Client: The target is MraZ, a bacterial transcriptional regulator. What is the site like?

Consultant: It combines strands bearing aromatic and charged side chains with helices rich in methionine, leucine and phenylalanine, plus neighbouring loops. Every structure and outcome we discuss is a computed prediction, not an experimental measurement.

Client: Here is the target sequence: MIGEGRTRQPVYHFRGRSDHILDGKGRLSIATRFRDVLRKQYDERLMVMPWKTCLKAYPLPTWEELEVSLMAQGKKHPQQLKMMRYMIGGVVECALDRQGRILLPPNLREECGLQKDVVVNGMISYFEIWDKETWEQVSRPTSEQFAEFEQSLLELGLF

And here is the starting minibinder, 63 residues long: SRKENLRFILEIFKILGVMPKDLADELIRQVPTATDSEKEAIVKVIQFYEPGIADDIRRQYES

What does V18F do to it?

Consultant: This variant scores above the start. Binder Val18, in the loop after the first helix, only grazes target Trp51, Lys56 and Tyr126. Phenylalanine rests against these and target Met49, while binder Leu16 and Glu50 give up their packing against Trp51. The fuller contact may help here, though that does not show that a ring is required. The variant becomes the template, meaning the best design so far, on which substitutions are made.

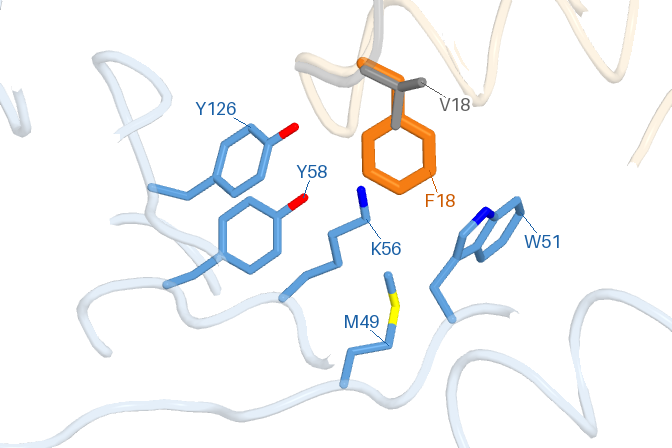
V18F is shown with target Met49, Trp51, Lys56, Tyr58 and Tyr126, with the old side chain gray, the new one orange and the target residues blue. Only one of the repeated predictions is pictured each time, with dashes for its possible hydrogen bonds; only those that persist from model to model count as bonds in the text.

Client: What about Q60I, in the fourth helix?

Consultant: It is predicted to be advantageous. Binder Gln60 hardly reaches target Gln80, whereas isoleucine settles against target Met83. A nonpolar side chain plausibly suits that methionine better than an amide does. Elsewhere, binder Phe48 picks up target Gln145 and binder Ile53 picks up target Lys52. Q60I joins the template.

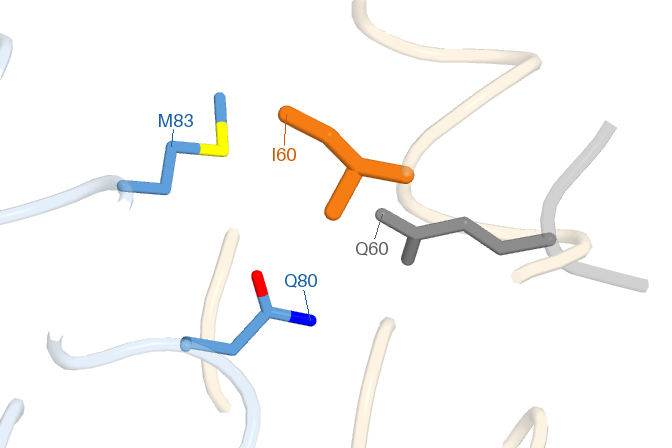
Q60I is shown with target Gln80 and Met83, the old binder laid onto the new pose.

Client: And D56E, in the same helix?

Consultant: It scores level with the template, which stays as it is. Aspartate and glutamate both lie against target Lys52 and form a salt bridge with it, so the extra methylene seems to add little to an existing charge pair.

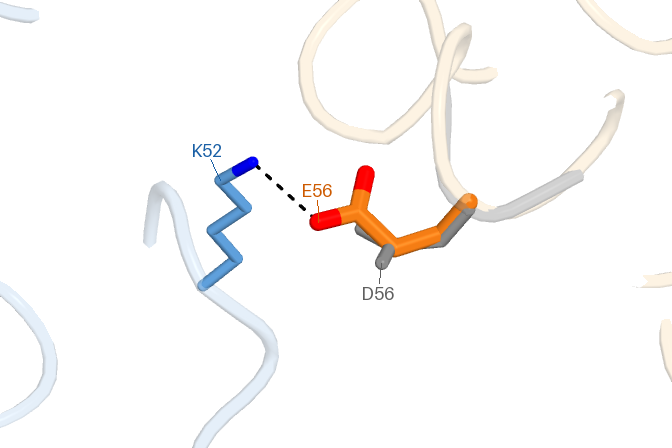
D56E appears beside target Lys52.

Client: How do V43L, F48M, I53F and D56E fare together?

Consultant: The combination scores above the template. In the binder's third helix, position 43 has no lasting target contact with either side chain. Binder Met48 keeps the old ring's contacts with target Pro141, Phe146 and Phe149, but drops Gln145. In the following loop, binder Phe53 retains isoleucine's contacts with target Trp51 and Lys52 and also reaches Met83 and Tyr86. Binder Glu56 preserves the salt bridge to target Lys52.

The broader hydrophobic contact at position 53 is a tempting explanation, but only D56E has a variant to itself, with no clear effect, so no single substitution earns the credit. All four go into the template.

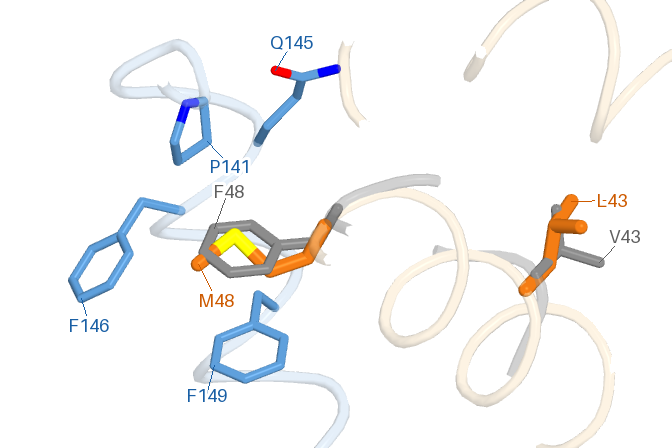
F48M and V43L are shown with target Pro141, Gln145, Phe146 and Phe149.

Client: What happens with E26D, in the second helix?

Consultant: It is predicted to be tolerated, without a gain, and is not kept. The shorter acid leans on target Leu158 just as glutamate does, which suggests that this contact does not depend on the extra reach.

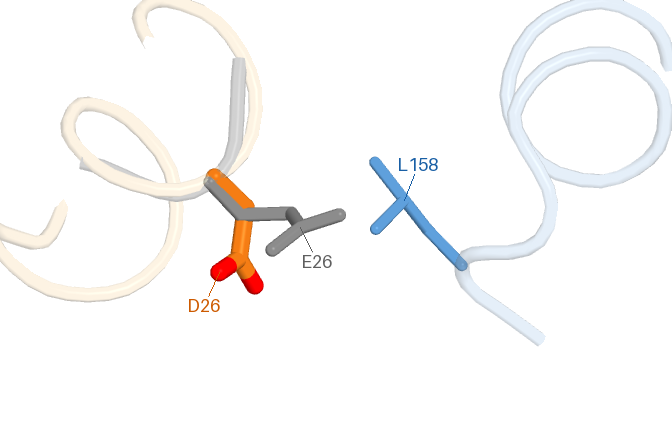
E26D appears next to target Leu158.

Client: How about E4M, early in the first helix?

Consultant: The variant scores about the same, so the template stands. Like glutamate, methionine only brushes target His77 and Gln79, apparently finding nowhere to bury itself. Farther off, binder Ala41 and Pro51 gain contact with target Glu155 and Val138 respectively, while binder Lys44 loses its salt bridge to target Glu148.

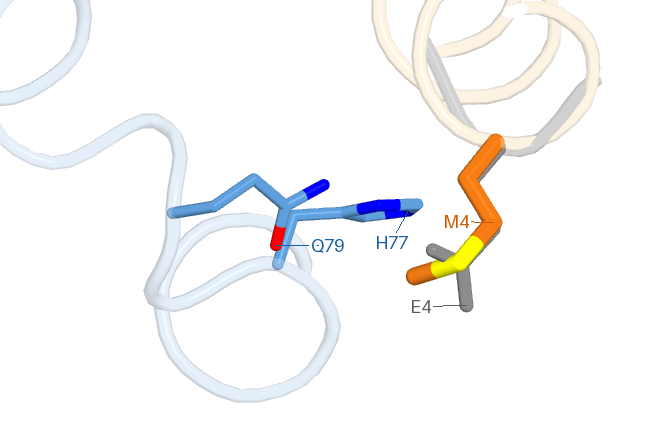
E4M is drawn with target His77 and Gln79.

Client: And S63E, at the binder's C-terminus?

Consultant: That makes no appreciable difference and is left out. Binder Ser63 has only a glancing contact with target Gln80, and glutamate finds no consistent partner, so the added charge probably lies outside the working interface.

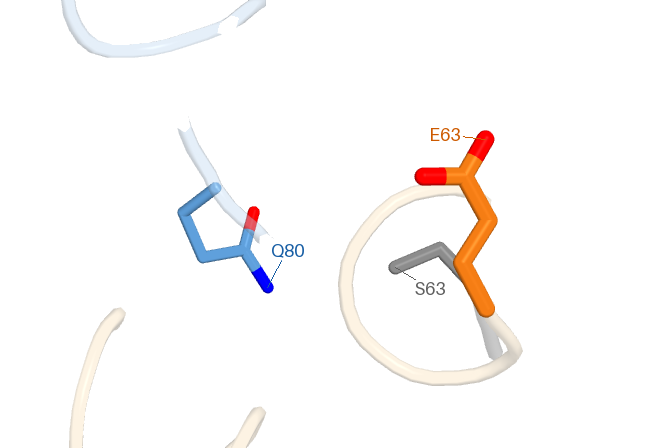
S63E is shown with target Gln80.

Client: What does E4D do?

Consultant: It scores on a par with the template, which keeps Glu4. Aspartate still skims target His77 but no longer reaches Gln79. With a long acid, a short acid and methionine all faring alike, this position looks peripheral.

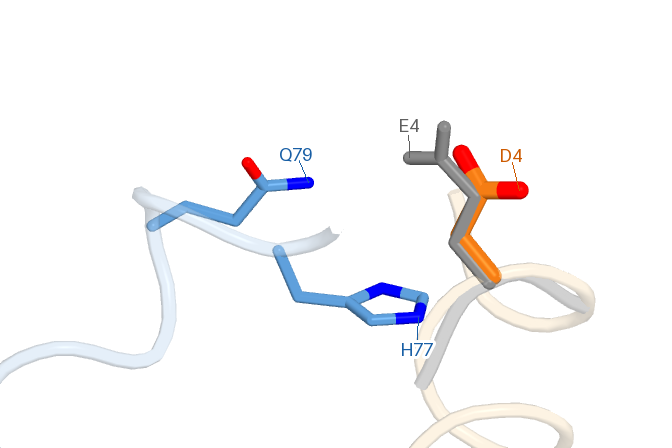
E4D appears with target His77 and Gln79.

Client: What is the prediction for E26L?

Consultant: It is tolerated, with no advantage to carry forward. Leucine takes over glutamate's contact with target Leu158, and binder Glu38 slips away from target Glu155. Pairing leucines sounds attractive, but this spot seems indifferent to whether the binder offers an acid or a hydrocarbon.

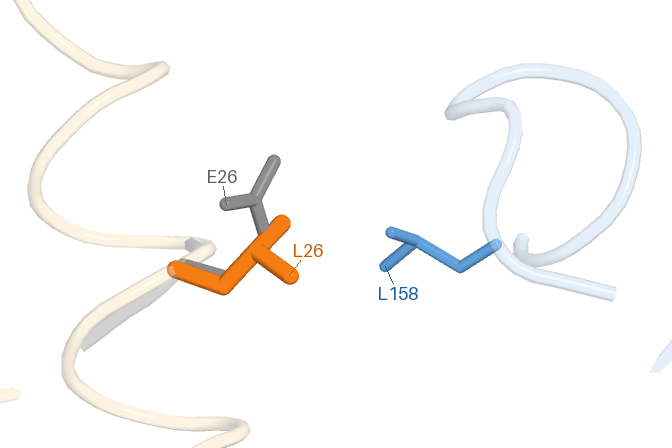
E26L is drawn beside target Leu158.

Client: And E38M, in the third helix?

Consultant: It scores much like the template and is not adopted. Binder Glu38 lies against target Glu155 and Leu156, while methionine keeps only Leu156. Binder Ala41 gains contact with Glu155, and the salt bridge from binder Lys44 to target Glu148 disappears. Removing an acid beside another acid might be expected to help, but no net benefit emerges.

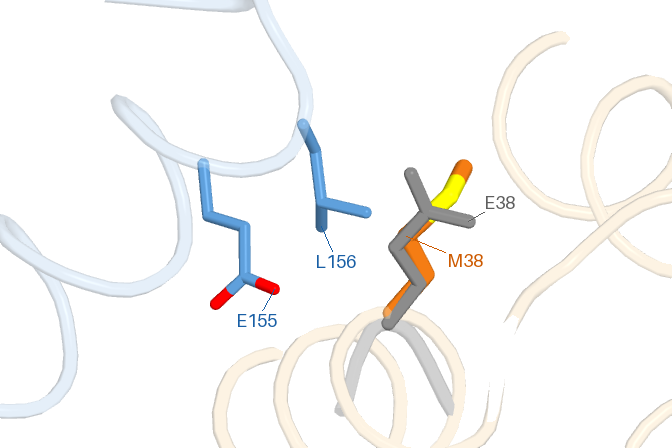
E38M is shown with target Glu155 and Leu156.

Client: What about A41T, a turn farther along?

Consultant: The substitution is predicted to be neutral, so the template keeps Ala41. Threonine preserves alanine's packing against target Ser152 and Leu156 and adds a hydrogen bond to target Glu155. However, binder Ser37 loses its own hydrogen bond to that glutamate, and packing shifts along the helix, with binder Met48 trading target Phe146 for Gln145. The new bond may simply replace the old one.

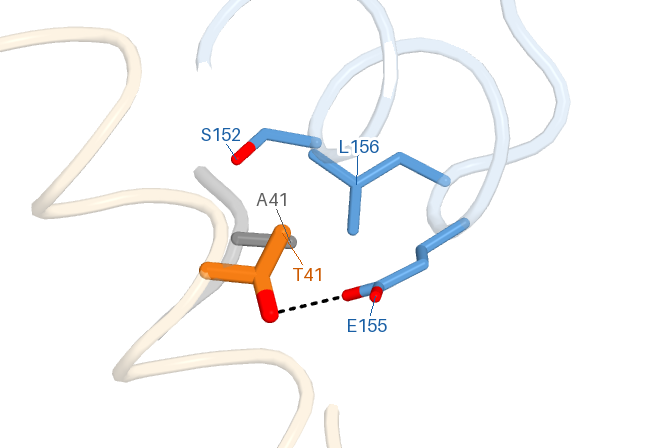
A41T appears with target Ser152, Glu155 and Leu156.

Client: How does the variant with F8E, E11K, Q30D and F53L do?

Consultant: It scores far below the template and is discarded. In the first helix, binder Phe8 nestles against target His77, Gln80, Met83 and Met84. Glutamate keeps His77 and Gln80 and forms hydrogen bonds to target Gln73 and Gln80, but abandons the methionines. Binder Lys11 touches Gln73 as glutamate does. In the second helix, binder Asp30 loses glutamine's hydrogen bond to the backbone of target Leu156. Binder Leu53 holds target Trp51 and Lys52 but falls short of Met83 and Tyr86.

Nearby, binder Asn5 loses its hydrogen bond to Gln80, and binder Ile12 changes partners. Taking both rings off the hydrophobic surface around Met83 is a plausible cause, although the four substitutions cannot be judged separately.

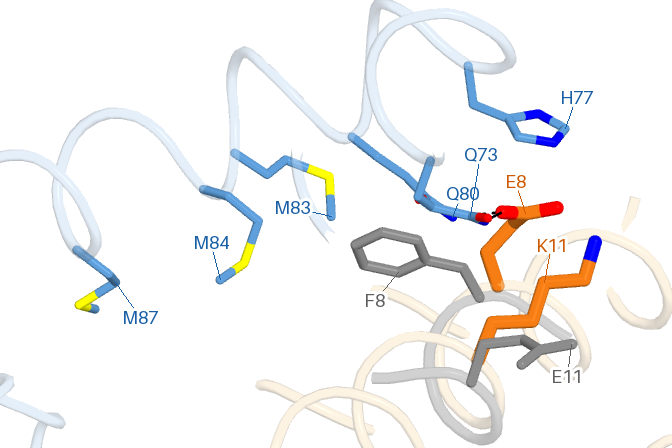
F8E and E11K are shown with target Gln73, His77, Gln80, Met83, Met84 and Met87.

Client: What does R59K do, in the fourth helix?

Consultant: It is predicted to be tolerated but no better, leaving the template unchanged. Binder Arg59 puts a positive charge near the positive target Lys52. Lysine makes no sustained target contact, and binder Asn5 gains a hydrogen bond to target Gln79. Any repulsion relieved is presumably weak.

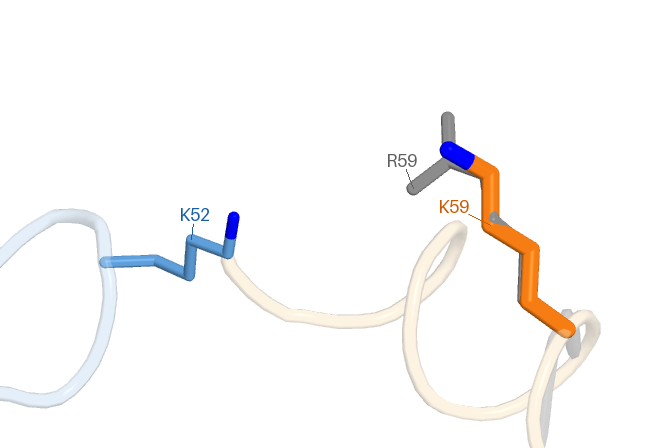
R59K is drawn with target Lys52.

Client: And R7H, F13P, E56L and I60V together?

Consultant: That set is predicted to be severely damaging, and none of it is kept. In the first helix, binder Arg7 rests on target His77 and binder Phe13 on target Trp51, whereas neither replacement holds a target contact. Proline also lacks the backbone amide hydrogen that a helix uses, so it may distort this segment. In the fourth helix, binder Leu56 forfeits the salt bridge to target Lys52 and merely grazes Trp51 and Met83. Binder Val60 leaves target Met83 for a faint contact with Gln79.

Binder Phe8, though unchanged, also comes away from target Met83 and Met84. The damage may therefore be spread across both helices, and no one substitution can be singled out.

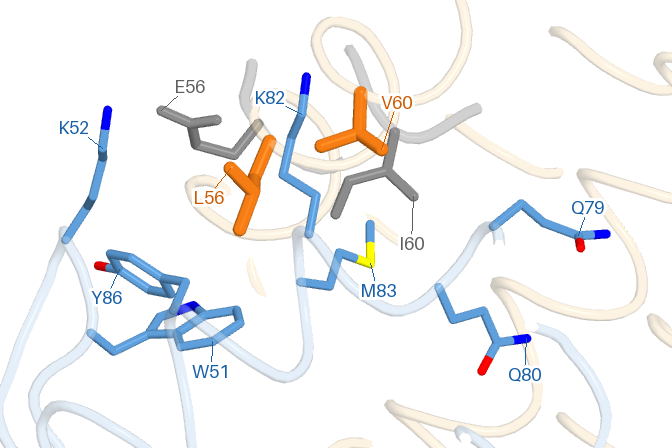
E56L and I60V are shown with target Trp51, Lys52, Gln79, Gln80, Lys82, Met83 and Tyr86.

Client: How about K44I, in the third helix?

Consultant: It scores even with the template, so lysine stays. Binder Lys44 forms a salt bridge with target Glu148, while isoleucine lies against Glu148 and Ser152 instead. Either the packing compensates or the bridge contributes little. E4M and E38M also lose it without an overall cost, which fits the second reading.

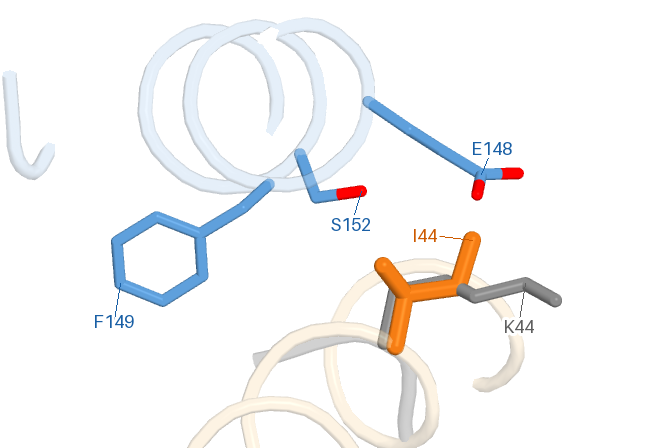
K44I appears with target Glu148, Phe149 and Ser152.

Client: What happens with F18S?

Consultant: It is predicted to be tolerated, scoring about the same, and the template retains Phe18. The ring sits against target Trp51, Lys56 and Tyr126, whereas serine only skims target Lys56, Met123 and Tyr126. Binder Glu50 regains its packing against Trp51, and binder Phe53 loses target Tyr86. The contacts do not explain why phenylalanine beats valine yet ties with serine. The templates differ between those comparisons, and in this one the ring appears dispensable.

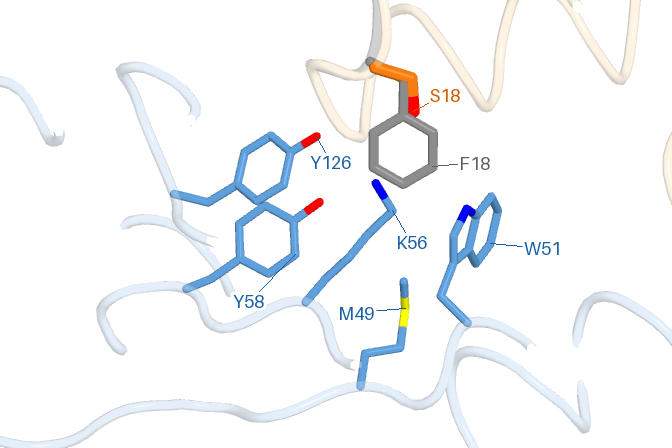
F18S is shown with target Met49, Trp51, Lys56, Tyr58 and Tyr126.

Client: Which design comes out best overall?

Consultant: The one carrying V18F, V43L, F48M, I53F, D56E and Q60I. It scores far above the start, and its interface is predicted with confidence. Its sequence is: SRKENLRFILEIFKILGFMPKDLADELIRQVPTATDSEKEAILKVIQMYEPGFADEIRRIYES

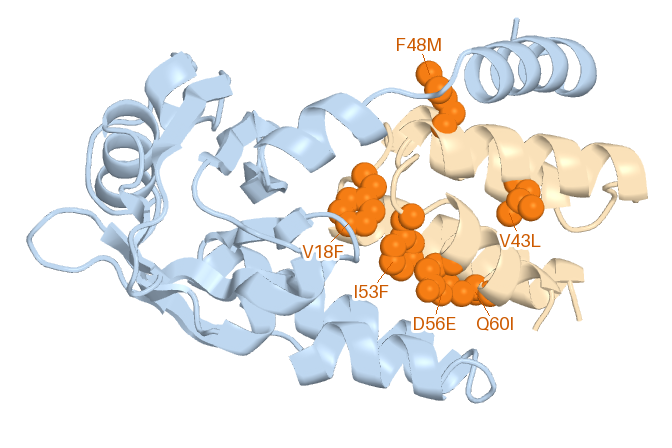
The whole final complex is shown with the target pale blue, the binder pale orange and the side chains that differ from the start as orange spheres.

Client: So what does this target want from a binder?

Consultant: The predictions favor broad hydrophobic coverage around target Trp51 and Met83, with aromatic side chains at binder positions 8, 13 and 53 and isoleucine at 60. The evidence for those rings comes only from grouped substitutions. Binder Ile12, Ile15 and Leu16, never varied, extend that nonpolar surface, while binder Val45, Met48 and Tyr49 cover target Phe149.

Polar contacts in the favored design include an acid at binder position 56 facing target Lys52, binder Glu50 paired with target Lys56, and binder Gln30 bonded to the backbone of target Leu156. Binder positions 4, 26, 38, 41, 44, 59 and 63 accept the replacements tried without benefit, and 18 accepts serine in place of phenylalanine. The predictions argue against combinations that strip the central hydrophobic contacts while placing charge at position 8, or while putting proline in the first helix and removing the acid at 56.